# Designing a minibinder for a GntR-type protein

The target was a bacterial HTH gntR-type domain-containing protein, from a family of transcriptional regulators that recognize DNA through a helix-turn-helix motif. The site lay near its N-terminus and took in one face of a long helix, the following loop, and the end of a second helix with the turn beyond it.

Target sequence: MNSNNTENKKILRASLAYEMLKTAIEKRQFQPGQQLVEVELCEWLDMSRTPIREALSRLRAEGLVEYYPARGYVVSTFSYEKFKQIYEAIEALEGMLAYLLAIDHSNPEFDGVREAVIAMERAAIEKNWDAWLVADTKYHTQMYNCCSNEYILRELEILSKPSQQVRIMITRTYIDKEQSTKEHRAVYDAIVEGDREKARTLAQKHYNRVRRDVLEFLRTYNI

Starting binder sequence: MDDFFDDLIKNAKKYLREAFNDLIDEEEDDEDDSSNEEEFEELLKEVTDWIKKQMSKFPRRRR

This is the structural model for those sequences.
Amino acid sequence: MNSNNTENKKILRASLAYEMLKTAIEKRQFQPGQQLVEVELCEWLDMSRTPIREALSRLRAEGLVEYYPARGYVVSTFSYEKFKQIYEAIEALEGMLAYLLAIDHSNPEFDGVREAVIAMERAAIEKNWDAWLVADTKYHTQMYNCCSNEYILRELEILSKPSQQVRIMITRTYIDKEQSTKEHRAVYDAIVEGDREKARTLAQKHYNRVRRDVLEFLRTYNI
Amino acid sequence: MDDFFDDLIKNAKKYLREAFNDLIDEEEDDEDDSSNEEEFEELLKEVTDWIKKQMSKFPRRRR
Repeated sequence: MNSNNTENKKILRASLAYEMLKTAIEKRQFQPGQQLVEVELCEWLDMSRTPIREALSRLRAEGLVEYYPARGYVVSTFSYEKFKQIYEAIEALEGMLAYLLAIDHSNPEFDGVREAVIAMERAAIEKNWDAWLVADTKYHTQMYNCCSNEYILRELEILSKPSQQVRIMITRTYIDKEQSTKEHRAVYDAIVEGDREKARTLAQKHYNRVRRDVLEFLRTYNI
Repeated sequence: MDDFFDDLIKNAKKYLREAFNDLIDEEEDDEDDSSNEEEFEELLKEVTDWIKKQMSKFPRRRR
């Protein structure tokens, strides 16, 4: 009866490989555009090809690596054109997320969205930008937790991961947080009012502004 | 490099805690919480030691 224990060990190895590779990518120990060579990863982690391939498949599904027939797995790159297209998609999906929440916001976790908006407003008044970033993260996390459409949520999670570090840096240093606070309040209010078209339009306008500012940042700093 | 190793440990611990809790919740009838924490700490030590060993073999690419 050792086959069940063997399957559990294989699952653990694939998950550990995933976490190790993901951390290496996030901490830039594997650079954007770097080729991930399977034999080198197997040697690094002292694992067979099976858990390594499973980890790479998960990373590819999340958009953190890409696969090319001639080159194999490559750490996803982040370019002006790629960011532009990602944010166009995010803008549309975030609009629909707000639209659906205006139809039905009965999920108890929706209270977390209200709490985040209040905390964000307080942080902006106090000019406590570290607290603002915590509240902003909670706002978006709780909005996603309330999403009833699993396909919208899945795509938003995939689209957001490759740009996360750039988005956090730009939000900390460049984005007008007082304006974002007003925009999040307006989206929240439209949701509570049940005004689905207003909620969608306001969410899309917010992401349109963020997209413009992020693209301006990327062009200015030749990233 | 110290930040990379610390993050590897941190992320592995978070994953193992979540996976260990899921297994306990599914099988827990009468197990002692102190015993479960000892098992988790033993597993974490093994993974931590493994991560330390693998750090010396981290593949580096020159550009």

The binder had 63 residues, arranged as two helices and a C-terminal tail. All structures and outcomes here were computed from models of the interface, and none was measured. Each step edited the best design so far, called the baseline, and was compared with it. At the outset, the binder could not be placed on the target with confidence.

## Helix 1 and the target's long helix

Step 1, L8M, was predicted to be neutral. It exchanged a branched hydrophobic side chain in the binder's helix 1 for a more flexible one of similar size. Neither version settled into a reliable pose, so there were no contacts to compare, and the starting design remained the baseline.

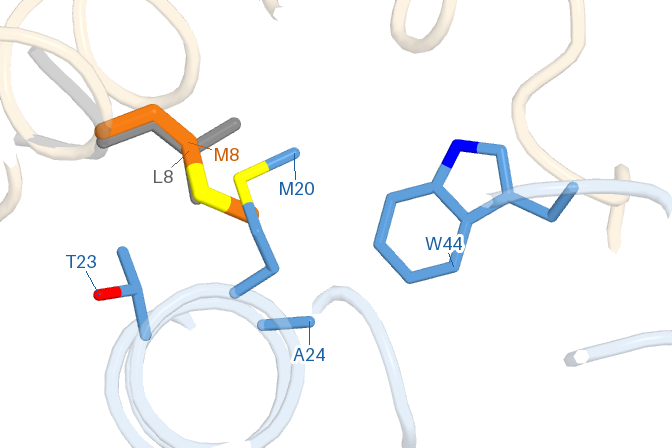
L8M near target residues M20, T23, A24 and W44, with the old side chain in gray, the new one in orange and the target's residues in blue. These views use one predicted model apiece and draw its polar contacts as dashes; some don't hold up in repeat predictions, and the text doesn't count them.

Step 2, Y15M, gave a far better predicted binder and became the baseline. The complex now had a well-defined pose, in which the binder's M15 lay against L12, S15, L16 and E19 on the target's long helix. Methionine can bend to follow a helical surface, and it may have fitted where a broad, rigid tyrosine ring could not. With no dependable pose for the tyrosine version, that explanation remained an inference.

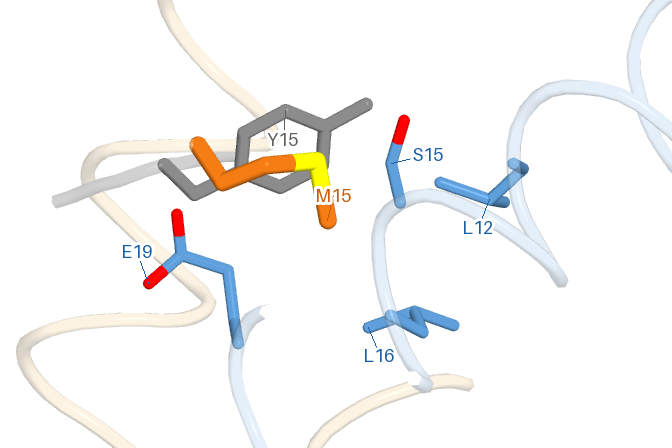
Y15M beside L12, S15, L16 and E19 of the target.

In step 3, D7E/R61E was expected to make little difference to binding, and the baseline stood. The binder's D7 had packed against the target's K27 and formed a salt bridge with it. The longer E7 touched target T23 and K27 without that bridge, while the binder's D3 paired with K27 instead. In the tail, reversing the charge of R61 removed its salt bridge to target E40. These ion pairs appeared to be replaceable or dispensable, as solvent-exposed ones often are.

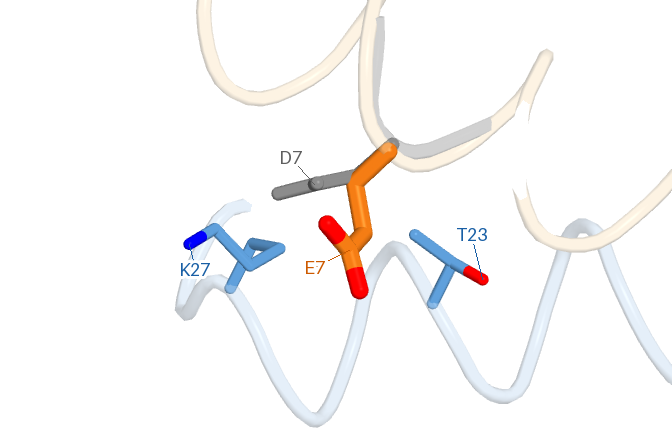
D7E next to the target's T23 and K27.

## Helix 2 and the tail

W50M/Q54V, in step 4, was predicted to be strongly deleterious and was discarded. The binder's W50 had covered a hydrophobic patch formed by target L16, M20, L45 and M47. One turn along helix 2, Q54 had packed against target W44 and L45 and made a backbone hydrogen bond with W44. After the edits, no reliable pose remained. Methionine offers less surface than tryptophan, and valine has neither the reach nor the polarity of glutamine, so either could have been responsible.

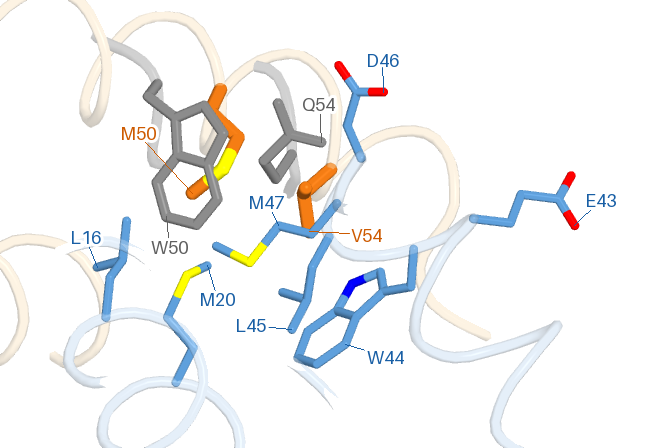
W50M/Q54V among target residues L16, M20, W44, L45 and M47.

Step 5 introduced P59A/R61I, with a neutral predicted effect that left the baseline in place. The binder's P59 had rested on the target's F30 and W44, whereas A59 made no lasting contact. I61 gave up the salt bridge to target E40 but packed against F30, E40 and W44, and the binder's K57 gained a hydrogen bond to the W44 backbone. One nonpolar tail residue seemed to have taken over from another in covering the two aromatic rings.

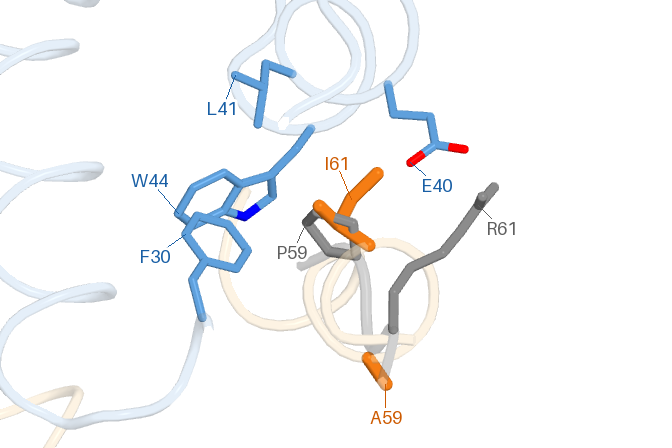
P59A/R61I near the target's F30, E40, L41 and W44, with the old binder laid onto the new pose.

With L43I/K57R in step 6, the design was expected to be a weaker binder, and it was not kept. The binder's L43 had only grazed target L12, and I43 had no consistent contact. R57 did what K57 had done, hydrogen bonding to the backbone of target E43 and lying against W44. Such small contact changes did not explain the decline or show which edit caused it.

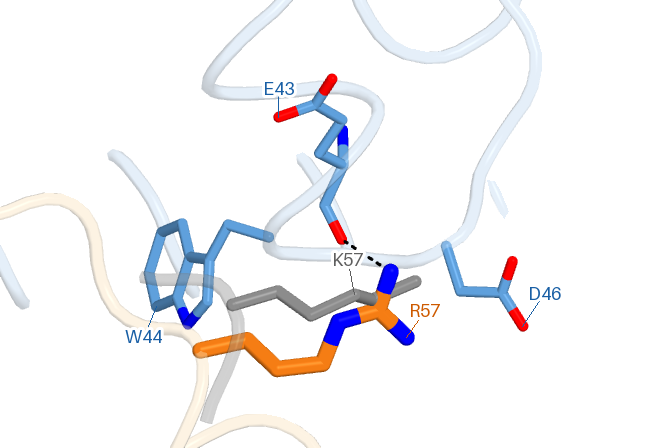
K57R alongside E43, W44 and D46 of the target.

Step 7, D3E/I51T, produced a much poorer predicted binder and was dropped. The binder's D3 had no stable contact in the baseline, while I51 packed against the target's M20. The edited design lost its defined pose. Putting a threonine hydroxyl against a hydrophobic surface was a plausible cause, although the accompanying edit in helix 1 could not be excluded.

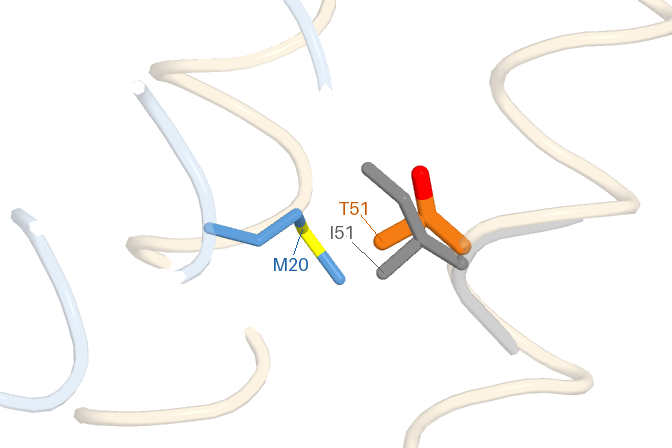
I51T facing the target's M20.

K57E, the sole edit of step 8, was expected to hurt binding severely, so the baseline stayed. The binder's K57 had laid its side chain along target W44 and hydrogen bonded to the backbone of E43. With glutamate there, the binder could no longer be confidently placed. The end of a helix exposes carbonyl oxygens that suit a positively charged hydrogen-bond donor. Glutamate cannot fill that role, and it was probably also repelled by the target's acidic E43 and D46.

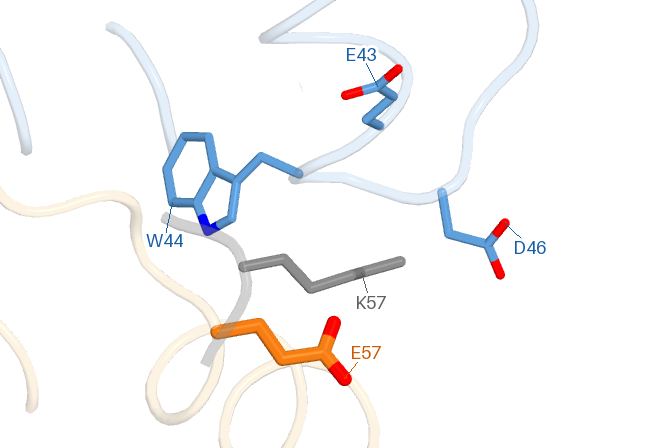
K57E near the target's E43, W44 and D46.

## The binder's two ends around target W44

Step 9 paired F4L/L43V and was predicted to be highly deleterious. The binder's F4, near the start of helix 1, had contacted target T23, A24, K27, Q29 and W44, spanning both helices and the loop between them. The binder's L43 had merely brushed target L12. The variant had no dependable pose and was set aside. Losing the ring looked like the larger disturbance, but valine also favors helices less than leucine does, and this step could not separate the two effects.

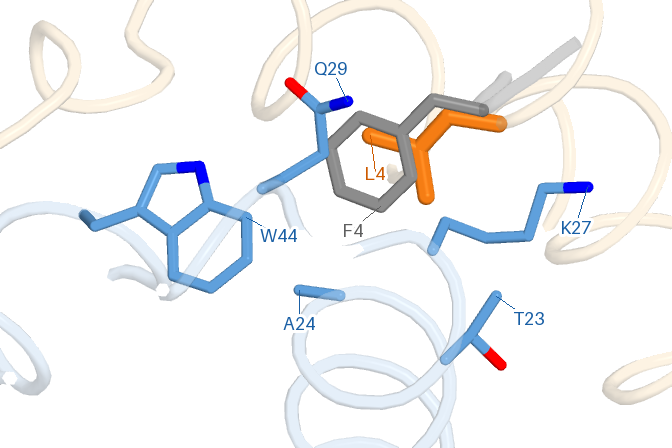
F4L surrounded by target T23, A24, K27, Q29 and W44.

In step 10, F4M alone was expected to give a far weaker binder, and it too was rejected. A pose survived, with M4 still touching the target's T23, A24 and K27 but no longer Q29 or W44. Further along helix 1, the binder's N11 lost its hydrogen bond to target T23, and M15 lost contact with target L12 and E19. Hydrophobicity alone was apparently insufficient at position 4. The flat phenyl ring may have both filled the local space and held the rest of the helix in position.

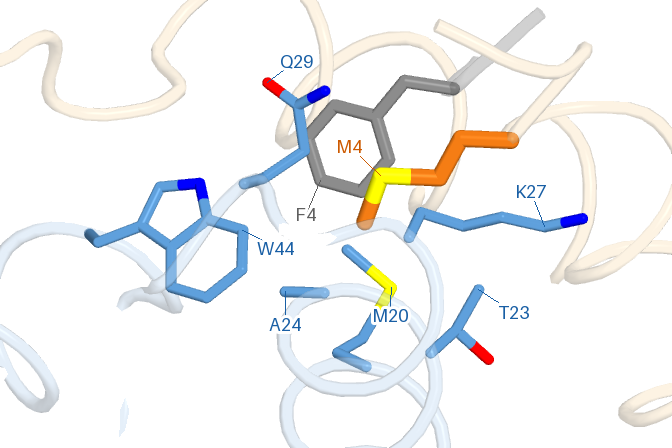
F4M with the target's M20, T23, A24, K27, Q29 and W44.

Step 11, F4Q/Q54I, was a much poorer predicted binder than the baseline, which was retained. Glutamine put a polar amide where the binder's F4 ring had packed, and isoleucine put a branched hydrocarbon where Q54 had met target W44 and L45. No convincing pose was found. The result was consistent with a preference for a ring at position 4 and a long polar side chain at position 54, without establishing either separately.

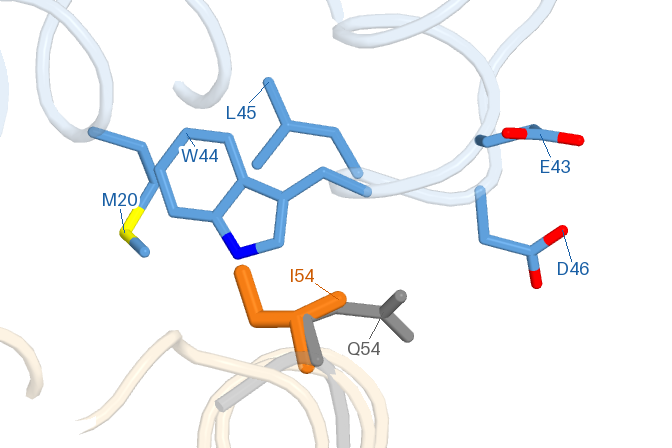
Q54I near target residues M20, E43, W44, L45 and D46.

For step 12, K57L/P59M, the predicted effect was again strongly deleterious, and neither edit was carried forward. The binder's K57 and P59 had both touched target W44, with K57 also bonding to the E43 backbone and P59 packing on F30. The edited binder had no well-defined placement. Leucine avoided the negative charge introduced in step 8 but likewise lacked a side-chain hydrogen-bond donor. Replacing proline may also have loosened the tail, so the cause remained uncertain.

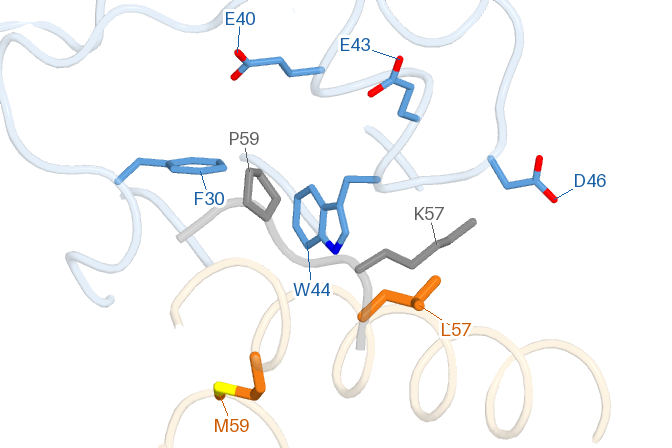
K57L/P59M beside the target's F30, E40, E43, W44 and D46.

## The helical face of the interface

Step 13, L8M/A19L, was predicted to be beneficial, and the pair entered the baseline. The binder's M8 packed against target M20 and T23, just as L8 had. A19 had made no persistent contact, but the larger L19 reached the target's I11 and L12, while the binder's M15 lost its own contact with L12. Extending hydrophobic coverage along the target helix was a reasonable explanation for the gain. Credit still belonged to the pair, since L8M had been tried alone only in a design without a reliable pose.

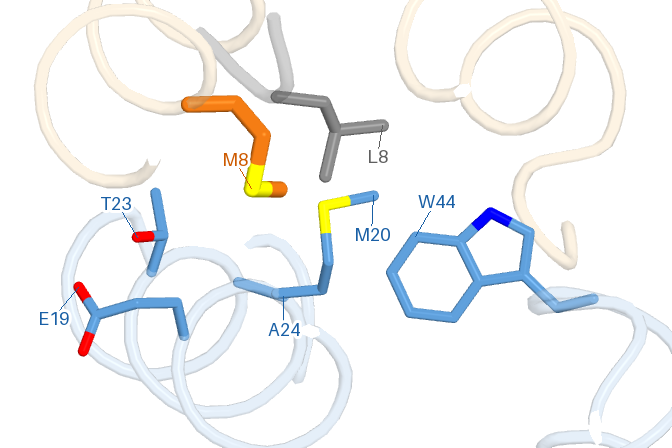
L8M near E19, M20, T23, A24 and W44 of the target.

The binder edit L16K, in step 14, was expected to hurt binding greatly and was not adopted. The binder's L16 had made only glancing contact with target L12, yet the lysine version lost its defined pose. That light contact did not account for so large an effect. The leucine may have supported the binder's own fold, or a charge may have been poorly tolerated beside the hydrophobic interface.

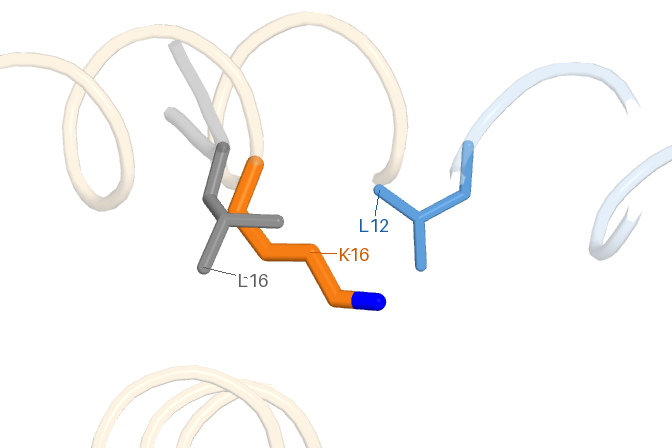
The binder's L16K edit beside the target's L12.

Step 15 brought A12V/I51V, a better predicted binder that replaced the baseline. The binder's A12 had no steady contact, whereas V12 lightly touched target L16, E19 and M20. V51 preserved the packing on M20 that I51 had provided. Elsewhere, the binder's N11 gained contact with target E19, and its V47 lost contact with target L16. Enlarging one side chain while trimming another may have let the helices sit more snugly around M20, though neither edit was tested alone. Valine is about the size of the threonine in step 7, which suggested that position 51 needed nonpolar character more than bulk.

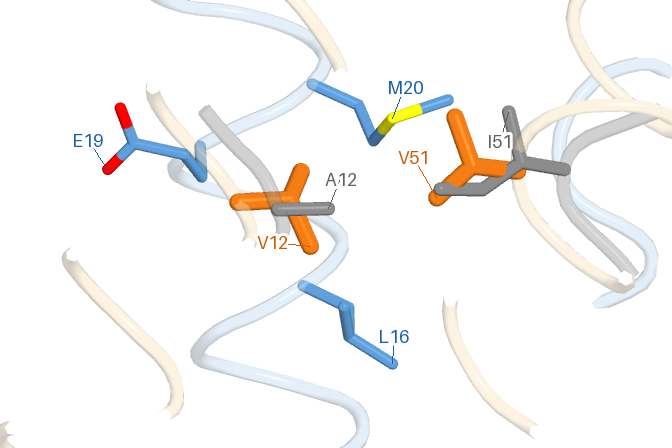
A12V/I51V around the target's L16, E19 and M20.

E42K/Q54R, in step 16, was predicted to be neutral, so the baseline did not change. Binder position 42 made no regular target contact with either charge. R54 kept the backbone hydrogen bond to target W44 and the packing on L45, added another hydrogen bond to the W44 backbone, and packed against W44 and D46. Meanwhile, the binder's K57 lost its packing on W44. A long polar side chain appeared acceptable at position 54, but its added contacts may have come at the expense of K57.

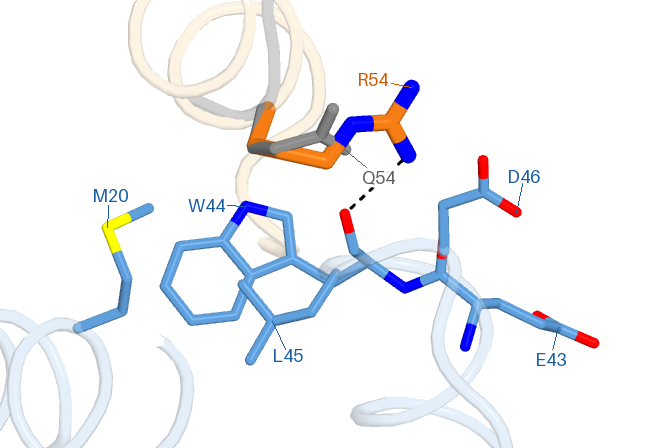
Q54R next to target M20, E43, W44, L45 and D46.

Step 17 made F4L on its own, which was expected to yield a weaker binder and was not kept. In this baseline, the binder's F4 packed against target T23, A24, K27 and Q29, while L4 reached only K27 and Q29. The binder's M8 gained contact with target A24 and W44, and V12 packed more firmly on target L16, but N11 lost contact with target E19. Neighboring side chains seemed to compensate only partly for the missing ring.

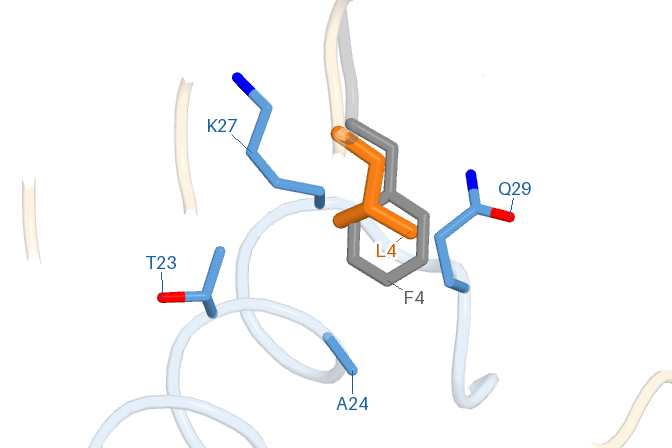
F4L with the target's T23, A24, K27 and Q29.

## The interface as a whole

The best design was the baseline established in step 15, carrying L8M/A12V/Y15M/A19L/I51V. It was a far better predicted binder than the starting design, and its interface was modelled with confidence.

Final binder sequence: MDDFFDDMIKNVKKMLRELFNDLIDEEEDDEDDSSNEEEFEELLKEVTDWVKKQMSKFPRRRR

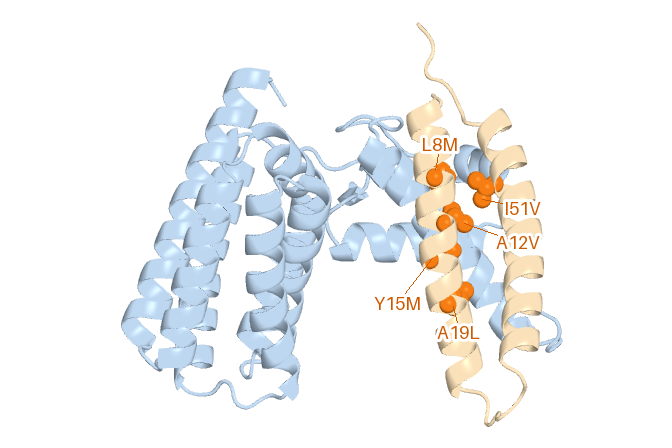
The final complex, with the target in pale blue, the binder in pale orange and the side chains that differ from the start as orange spheres.

The predictions favored a largely hydrophobic stripe on binder helix 1, running along the target's long helix. Phenylalanine was preferred at binder position 4, against target T23 through Q29, and methionine at position 15, against target S15, L16 and E19. The binder's M8, V12 and L19 filled out the stripe, although each arrived as part of a pair, and L23 extended it to target N8. On the polar side, the binder's N11 hydrogen bonded to target T23, and D7 formed a seemingly replaceable salt bridge with target K27.

On helix 2, the favored designs kept W50 over the target's L16, M20, L45 and M47, with a nonpolar residue at position 51 against M20. Near target E43 and W44, they had a long polar side chain at binder position 54 and lysine at 57. In the tail, F58 and P59 covered target F30 and W44, R60 hydrogen bonded to Q29, and R61 reached Q34 and the Q35 backbone. F58 and R60 were never varied, while positions 59 and 61 tolerated some change.

The clearest edits to avoid, according to the predictions, were replacing the binder's F4 with methionine or leucine, placing glutamate at position 57, and putting lysine at binder position 16. Paired edits also cautioned against shrinking W50, making position 51 polar, or putting a branched hydrophobic residue at 54 or 57.